# Side-chain replacements in an antibody Fv directed at Ancylostoma UBC9

The target is UBC9, the SUMO-conjugating enzyme, from the hookworm Ancylostoma; the sequence used may cover only part of the protein.

Target sequence: MAGIAAGRLAEERKAWRKDHPFGFIAKPVKNPDGTLNLFNWECAIPGKKDTIWEGGLYKIRMLFKDDFPSTPPKCKFEPPLFHPNVYPSGTVCLSLLDENKDWKPSITIKQLLIGIQDLLNNPNPDDPAQAEAYQIFCQNR

Starting Fv: VH: EVQLVQSGGDLVQPGGSLRLSCAVSGFTLSDYIMTWVRQAPGRGLEWVSLIISDVGSVYADSVKGRFTISRDNSKNTLYLQMNSLRVEDTAVYYCARIRSKTRSPKGLLYWGQGTLVTVSS VL: DIQMTQSPSALSASVGDRVTITCQASQDIDIYLNWYQQKPGKAPKLLIYDATNLQTGVPSRFSGGGSGTDFTFTISSLQPEDIATYYCHQTYDQYTTFGQGTKVELK

In silico complex, binder last:
């Protein structure tokens, strides 16, 4: 279980280093002893063109369990982002991150980061994670 | 053959404005990350701005709010609009294109010839 | 802003010497570092991308190494045509920054 997750995450890192969308960041954190922690990734998402997010770089952490890729990572904005689909804790609410909805083991870290970038400007009003942020978004259309 | 041909450099007074142009050929401008890099006389390279099709425009803190990068795809031309110019903006300005179409961060392979902007009273 | 610090600022070496330039990043940038050569009055020329990959057409005496925060650039046997200023450049984030440059002169 953990060996499968570590192997898949090592392949994700190798692929990312070879080719990824410019402006995006994704890397495992280092342990205190200097070795890599493949289950904890520091990521960043650039704001999309022609949106209020343009020009910004939004830090997000991915936390993987040892049964990955059977389950999705937990993705948290750090600091928490004021957004209808982001919980006050910073945790992203997205169907791609739900094993009971759209998560599939074949989904890559690249695809997740692009999907979260799209979510920033396309909030899902049907299941808001933060009601206050949703109300403000609707008022400021 | 990939070519980046620059124009628009001039002598301007502090507070003035100038637009630099970078006419490209041999590739489709909108397919690549395009960059402006400047070099003050006797100094090193300093990144100024870049434009990415789906991310937008990004600026160095030293020029944010004063400079605007843009492109006209119908003319295959990249622009840098420089407003509120300061003496410290005096430099040779280069336009440059990323190495490959994959948008992978693999350096700046193609560079324009450079154009001098002098800001002086 | 990720700051890139090159050492030394300048050096003198003889033809045939091994030349090493270092570049230090203010934070971990993994492998996303490039090296350029610039001669007076000319645009920079890309030599190495992603820390270790030699650009097509660049002589094999040029090499790069390192990852994380500490990077090296090496000319295994200096030639007269290698007299130039060399720059490191991070493309880890969208605010890509350059080192201050290292001038290489012939002794």
């Amino acid at each position: 279980m953990a060996g499968i997750a570590a192997g898949r995450l090592a392949e994700e890192r190798k692929a990312w280093r070879k080719d990824h969308p410019f402006g995006f960041i994704a890397k495992p954190v280092k342990n205190p002893d200097g070795t890599l922690n493949l289950f904890n990734w520091e990521c960043a998402i650039p704001g999309k063109k022609d949106t209020i997010w343009e020009g910004g770089l939004y830090k997000i952490r991915m936390l993987f369990k040892d049964d990955f890729p059977s389950t999705p990572p937990k993705c948290k904005f750090e600091p928490p982002l004021f957004h209808p689909n982001v919980y006050p804790s910073g945790t992203v609410c997205l169907s791609l991150l739900d094993e009971n909805k759209d998560w599939k083991p074949s989904i890559t870290i690249k695809q997740l980061l692009i999907g979260i970038q799209d979510l920033l400007n396309n909030p899902n009003p049907d299941d808001p994670a933060q009601a206050e942020a949703y109300q403000i978004f609707c008022q400021n259309r | 053959e990939v070519q980046l041909v620059q124009s628009g450099g001039d002598l301007v007074q502090p507070g003035g404005s100038l637009r630099l142009s970078c006419a490209v050929s041999g590739f489709t401008l909108s397919d690549y990350i395009m960059t402006w890099v400047r070099q003050a006389p006797g100094r090193g390279l300093e990144w100024v701005s870049l434009i990415i099709s789906d991310v937008g425009s990004v600026y160095a803190d030293s020029v944010k709010g004063r400079f605007t990068i843009s492109r006209d795809n119908s003319k295959n031309t990249l622009y840098l609009q420089m407003n509120s110019l300061r003496v410290e903006d005096t430099a040779v300005y280069y336009c440059a294109r990323i190495r490959s179409k994959t948008r992978s961060p693999k350096g700046l392979l193609y560079w324009g010839q450079g154009t001098l902007v002098t800001v002086s009273s | 802003d990720i700051q890139m610090t090159q050492s030394p600022s300048a050096l003198s070496a003889s033809v045939g010497d091994r030349v090493t330039i270092t570049c230090q990043a203010s934070q971990d940038i993994d492998i996303y570092l490039n090296w350029y050569q610039q001669k007076p009055g000319k645009a920079p020329k890309l030599l190495i991308y992603d820390a270790t990959n030699l650009q097509t057409g660049v002589p094999s005496r040029f090499s790069g190494g390192g990852s994380g925060t500490d990077f090296t650039f090496t000319i295994s046997s200096l030639q007269p045509e290698d007299i130039a200023t060399y720059y490191c450049h991070q493309t880890y984030d969208q605010y890509t920054t350059f080192g201050q440059g290292t001038k290489v002169e012939l002794k």

The site runs from a helix bearing Arg17 and Lys18, through the Asp19–Phe24 loop, to Ile25, Lys27 and Lys30. It also includes Pro46–Lys49, Glu54–Leu57 and Gln117.

Binder residues carry the prefix H: (heavy chain) or L: (light chain), and target residues have none. Numbering is sequential along each chain. All structures and binding outcomes here are computed, not measured. Each variant is built on and compared with the current lead, initially the starting Fv.

## 1. H:S104P

H:Ser104, in CDR-H3, lies against Asp19. Modelled in complex with the target, the H:S104P variant is seemingly a much weaker binder. Proline contacts Asp19 and His20, but the neighbouring H:Arg103 loses its backbone hydrogen bond with Phe22. A rigid ring just before H:Pro105 may distort the loop.

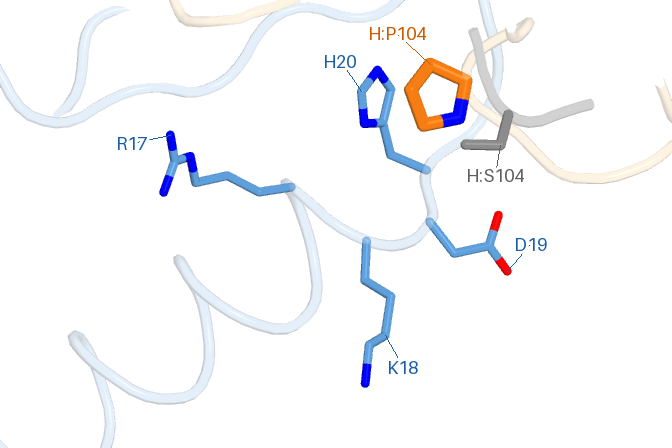
H:S104P near target Arg17, Lys18, Asp19 and His20, with the old side chain gray, the new one orange and target residues blue. The close-ups each come from a single predicted structure, whose polar contacts are dashed; the text goes by what most predictions agree on, which may be fewer bonds.

## 2. H:S57P

H:Ser57, in CDR-H2, hydrogen-bonds through its backbone to Glu54. With H:S57P, predicted binding is essentially unchanged, and serine is retained. Proline, which has no amide hydrogen, only grazes Glu54, suggesting that this bond contributes little.

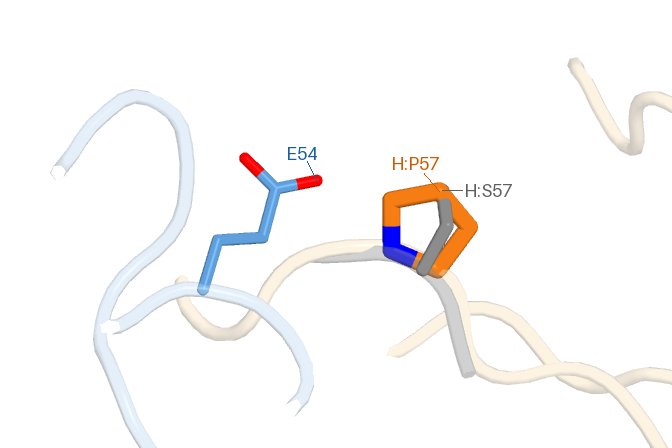
H:S57P beside target Glu54.

## 3. L:D28L

L:Asp28, in CDR-L1, forms a salt bridge with Lys30 and a backbone hydrogen bond to Lys27. The complex bearing L:D28L is predicted to be far looser than that of the current lead. The variant cannot be placed reliably, so its contacts are unknown. Removing a negative charge beside these lysines is a plausible cause.

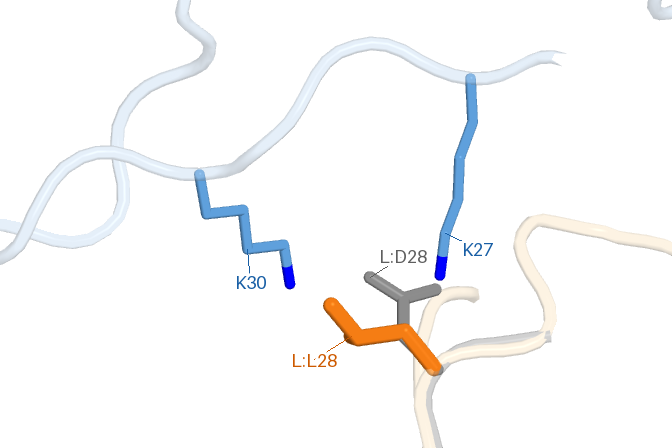
L:D28L with target Lys27 and Lys30, the variant superimposed on the earlier design's pose.

## 4. L:Y32H

L:Tyr32, in CDR-L1, rests against Arg17 and His20. The modelled L:Y32H variant appears to bind far more weakly. Its binding geometry is uncertain, but the smaller, more polar imidazole may be a poor substitute for a broad aromatic face against these residues.

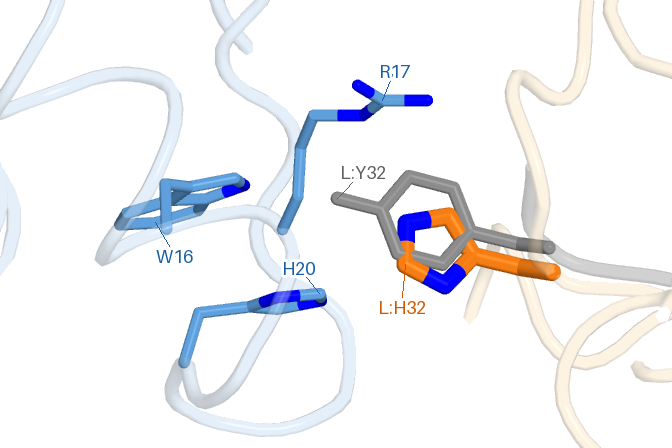
L:Y32H with target Trp16, Arg17 and His20.

## 5. H:R103L

H:Arg103, in CDR-H3, shares a backbone hydrogen bond with Phe22. On introducing H:R103L, predicted binding deteriorates. Leucine makes only marginal contact with Asp19, His20 and Phe22. L:Thr96 loses contact with Phe22, while H:Lys106 gains a hydrogen bond to the Arg17 backbone. The hydrophobic side chain may shift the loop, although the contacts do not establish a cause.

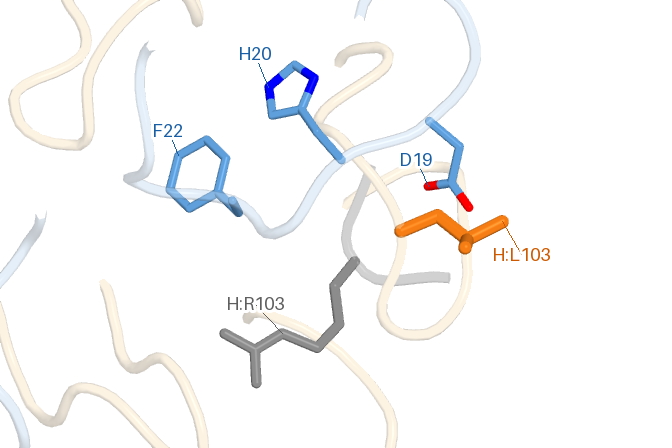
H:R103L with target Asp19, His20 and Phe22.

## 6. H:I52D

H:Ile52, in CDR-H2, contacts the Phe22 side chain. The complex bearing H:I52D is predicted to be tighter, and this variant becomes the current lead.

Aspartate still touches Phe22. H:Val55 now also meets Phe22 but loses its backbone hydrogen bond with Lys49, and new hydrogen bonds join H:Asp54 to Gln117 and H:Thr102 to Asp19. Since a carboxylate is an unlikely partner for a phenyl ring, the benefit probably comes indirectly, from a resettling of the loops.

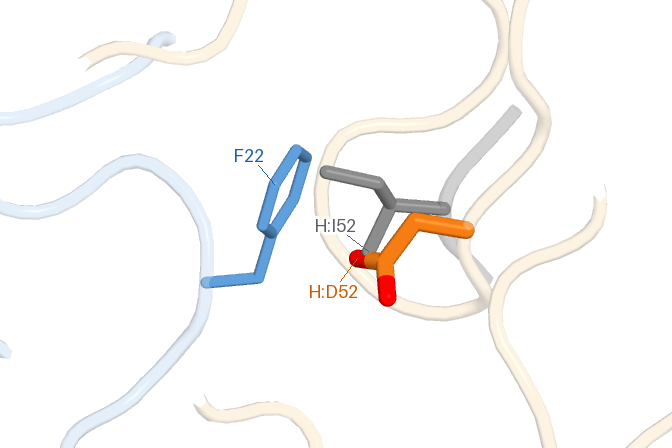
H:I52D beside target Phe22.

## 7. H:R103G

In the new lead, H:Arg103 lies against Phe22. The H:R103G variant is seemingly no different in modelled binding and is not adopted. Glycine just brushes Asp19, and H:Lys106 loses a hydrogen bond to the Arg17 backbone. The arginine side chain appears dispensable.

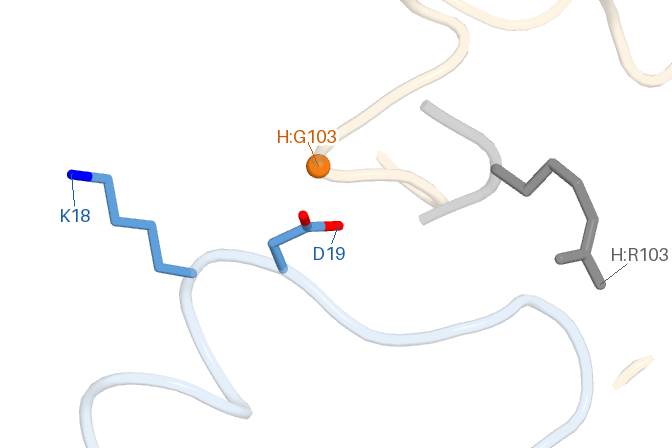
H:R103G with target Lys18 and Asp19, the old binder superimposed on the new pose.

## 8. H:V55I

H:Val55, in CDR-H2, sits against Phe22 and Pro46. With H:V55I, predicted binding improves, and the replacement joins H:I52D in the current lead.

Isoleucine keeps both partners, and its extra carbon probably fills this nonpolar patch more completely. L:Tyr95 gains contact with Leu57, while hydrogen bonds from H:Thr102 to Asp19 and from H:Lys106 to the Arg17 backbone are lost.

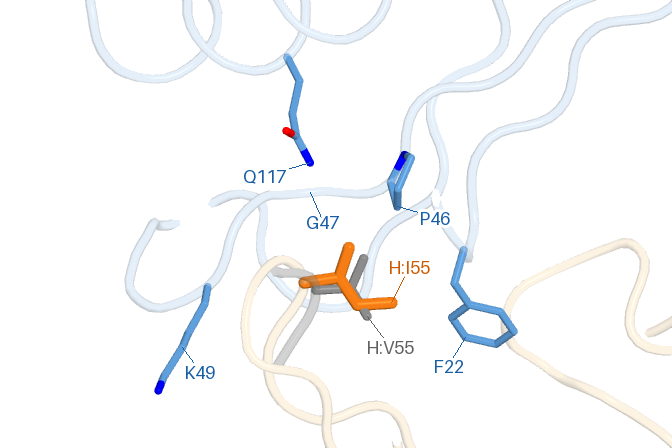
H:V55I with target Phe22, Pro46, Gly47, Lys49 and Gln117.

## 9. L:Y92K

L:Tyr92, in CDR-L3, covers Ile25 and Lys27. The complex bearing L:Y92K is expected to be much looser than that of the current lead. Lysine reaches Ile25 but not Lys27, and L:Tyr95 loses Leu57. Trading a flat ring for a positive charge near a target lysine likely costs both packing and electrostatic complementarity.

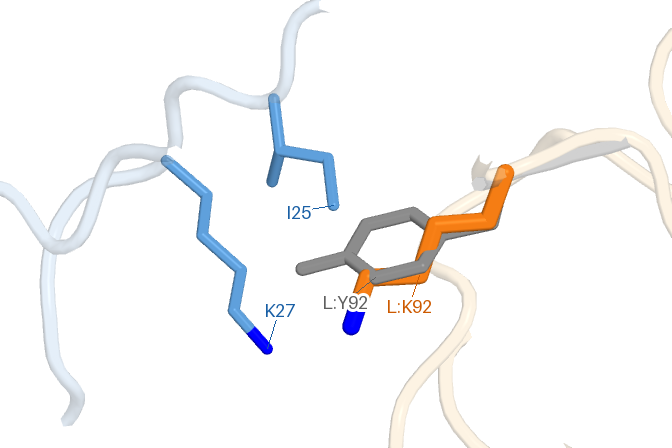
L:Y92K with target Ile25 and Lys27.

## 10. H:I33W

H:Ile33, in CDR-H1, is among the residues surrounding Phe22. In the model, the H:I33W variant is seemingly a weaker binder. Tryptophan maintains the Phe22 contact, but H:Arg103 parts from Pro21. The indole may be too bulky for this enclosed position.

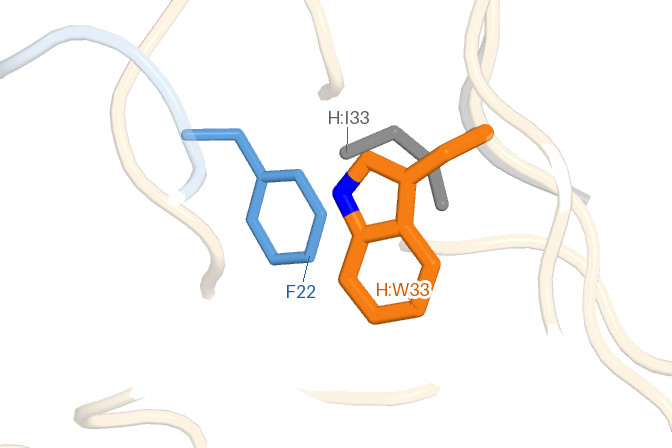
H:I33W beside target Phe22.

## 11. H:R103G

H:R103G is now made in the lead containing H:V55I, where H:Arg103 touches Pro21 and shares a backbone hydrogen bond with Phe22. Predicted binding stays about the same, and the lead is kept. Glycine only skims Asp19, His20 and Phe22, so neither former contact seems essential.

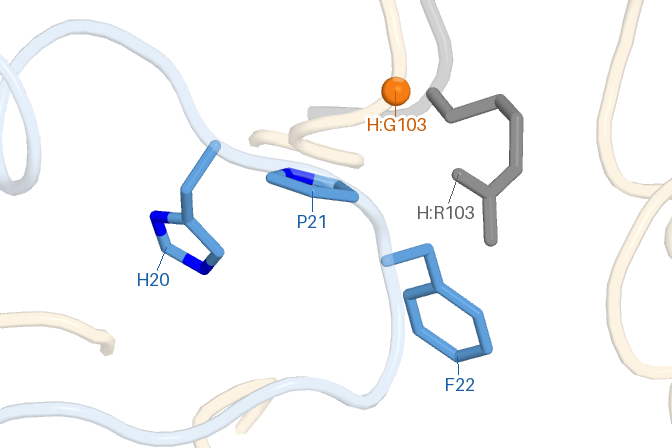
H:R103G with target His20, Pro21 and Phe22.

## 12. H:R103T

H:R103T replaces the same arginine, which contacts Pro21 and the Phe22 backbone. The predicted complex is about as tight as before, and threonine is not carried forward. It keeps the Phe22 backbone bond and adds a hydrogen bond to the His20 backbone. The position seems to tolerate small or polar residues better than leucine, though leucine was tested in an earlier background.

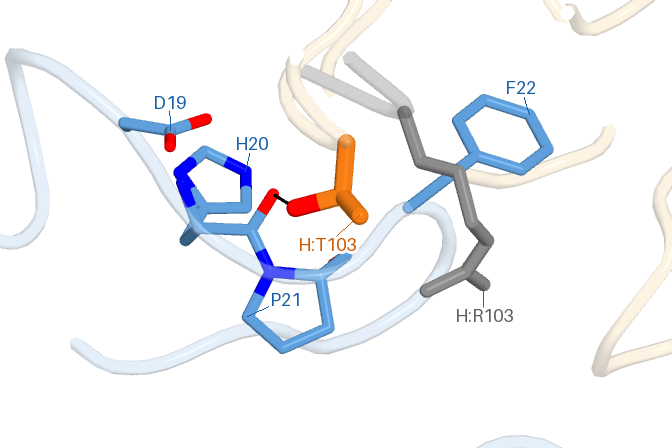
H:R103T with target Asp19, His20, Pro21 and Phe22.

## 13. L:D28E

L:Asp28 is paired with Lys30 in a salt bridge. The modelled L:D28E variant appears to bind more weakly. Glutamate preserves the charge but loses the bridge, making only glancing contact with Lys27 and Lys30. Taken with the larger predicted loss for leucine, this suggests that both charge and side-chain length matter.

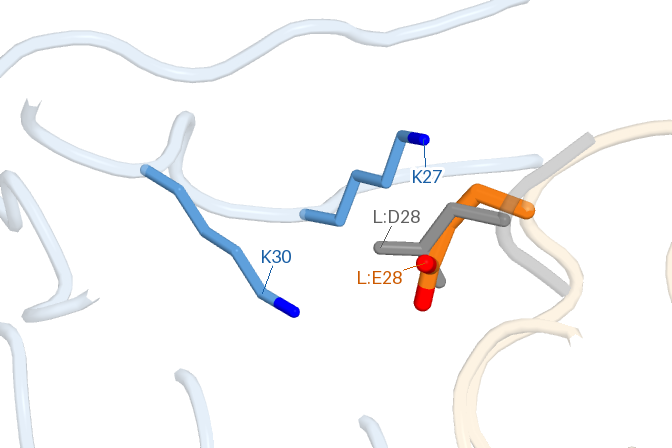
L:D28E with target Lys27 and Lys30.

## 14. H:I33Y

H:I33Y puts a phenol ring in place of the isoleucine next to Phe22. Relative to the current lead, predicted binding declines. Tyrosine still contacts Phe22, so the contacts alone do not explain the result. As with tryptophan, crowding is plausible.

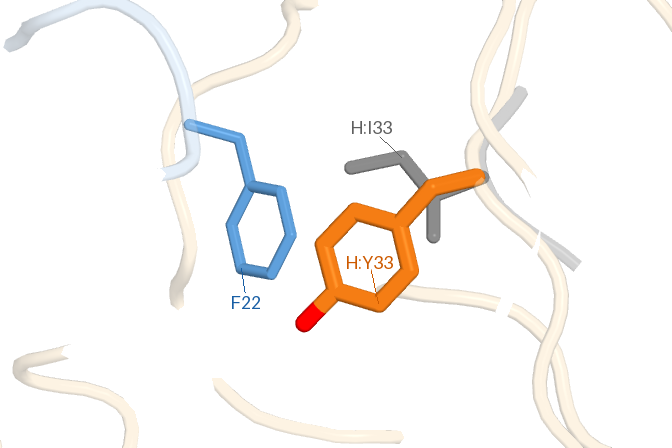
H:I33Y beside target Phe22.

## 15. L:T96H

L:Thr96, in CDR-L3, meets Phe22 from the light-chain side. The complex bearing L:T96H is predicted to be looser. Histidine keeps that contact and H:Lys106 regains its bond to the Arg17 backbone, but L:Tyr95 loses Leu57. The larger ring may push CDR-L3 out of position.

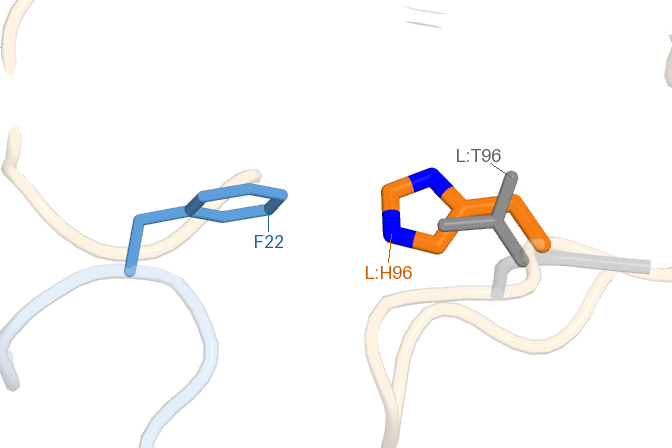
L:T96H beside target Phe22.

## 16. H:D54N

H:Asp54, in CDR-H2, forms a salt bridge with Lys48, a backbone hydrogen bond with Lys49 and a hydrogen bond to Gln117. The H:D54N variant shows no evident change in modelled binding, and aspartate stays.

Asparagine loses the salt bridge but retains the hydrogen bonds. H:Ile98 gains contact with Phe22, H:Thr102 bonds to Asp19 and H:Lys106 to the Arg17 backbone, whereas H:Arg103 leaves Pro21 and L:Gln94 leaves Phe22. The charge either matters little or is compensated by these shifts.

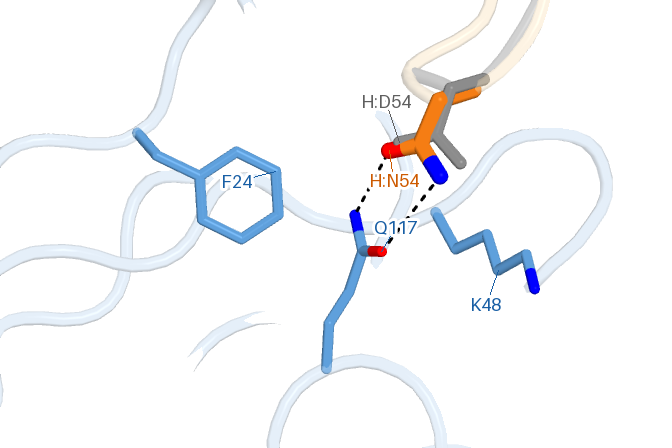
H:D54N with target Phe24, Lys48 and Gln117.

## 17. H:I33V

H:I33V shortens the isoleucine beside Phe22 by one carbon. Predicted binding improves, and the variant becomes the current lead.

Valine retains the Phe22 contact, and H:Ile98 joins it. H:Thr102 hydrogen-bonds to Asp19 and H:Ser104 to the His20 backbone, while H:Arg103 loses Pro21 and L:Gln94 loses Phe22. Together with the aromatic variants, this suggests that space is limited and a smaller residue lets Phe22 seat better.

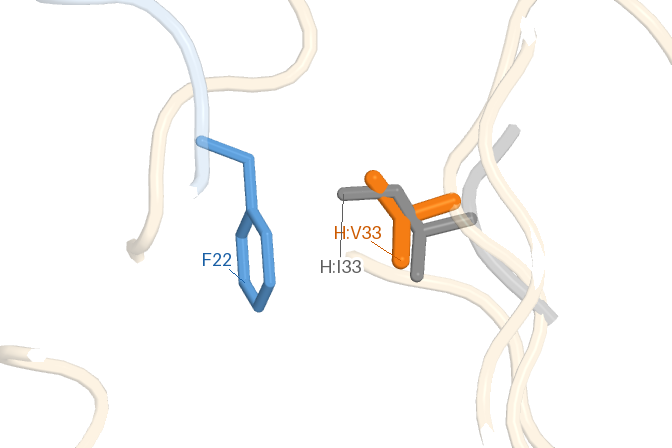
H:I33V beside target Phe22.

## The resulting design and what the target favors

The best design combines H:I33V, H:I52D and H:V55I. It is predicted to bind far better than the starting Fv, with a confidently modelled interface.

Final Fv: VH: EVQLVQSGGDLVQPGGSLRLSCAVSGFTLSDYVMTWVRQAPGRGLEWVSLIDSDIGSVYADSVKGRFTISRDNSKNTLYLQMNSLRVEDTAVYYCARIRSKTRSPKGLLYWGQGTLVTVSS VL: DIQMTQSPSALSASVGDRVTITCQASQDIDIYLNWYQQKPGKAPKLLIYDATNLQTGVPSRFSGGGSGTDFTFTISSLQPEDIATYYCHQTYDQYTTFGQGTKVELK

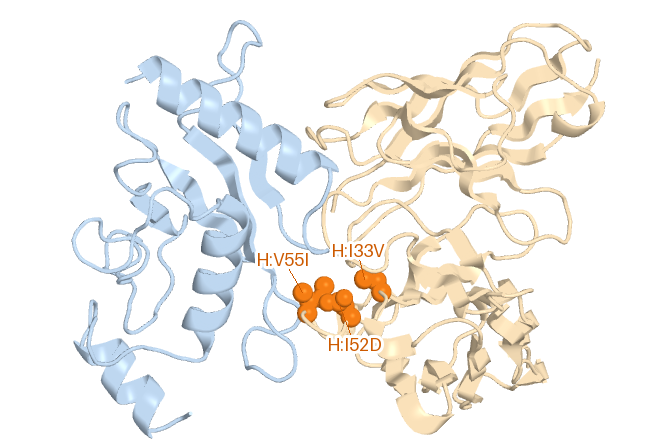
The final complex, with the target pale blue, the binder pale orange and side chains that differ from the start as orange spheres.

The predicted interface centres on Phe22, enclosed by H:Val33, H:Leu50, H:Ile55, H:Ile98, H:Pro105 and L:Thr96. The predictions favor compact side chains here: valine at H:33, threonine at L:96, and isoleucine at H:55, where there seems to be room toward Pro46. Rings at H:33 or L:96 are disfavored. Aspartate is preferred to isoleucine at H:52, probably for an indirect reason.

On the light chain, the predictions favor tyrosine at L:32 against Arg17 and His20, tyrosine at L:92 against Ile25 and Lys27, and aspartate at L:28 facing Lys30. The largest predicted losses come from histidine at L:32, lysine at L:92, leucine at L:28 and proline at H:104, where serine hydrogen-bonds to Asp19 and the His20 backbone. Even glutamate at L:28 is disfavored. H:54, H:57 and H:103 appear more permissive, although leucine is best avoided at H:103.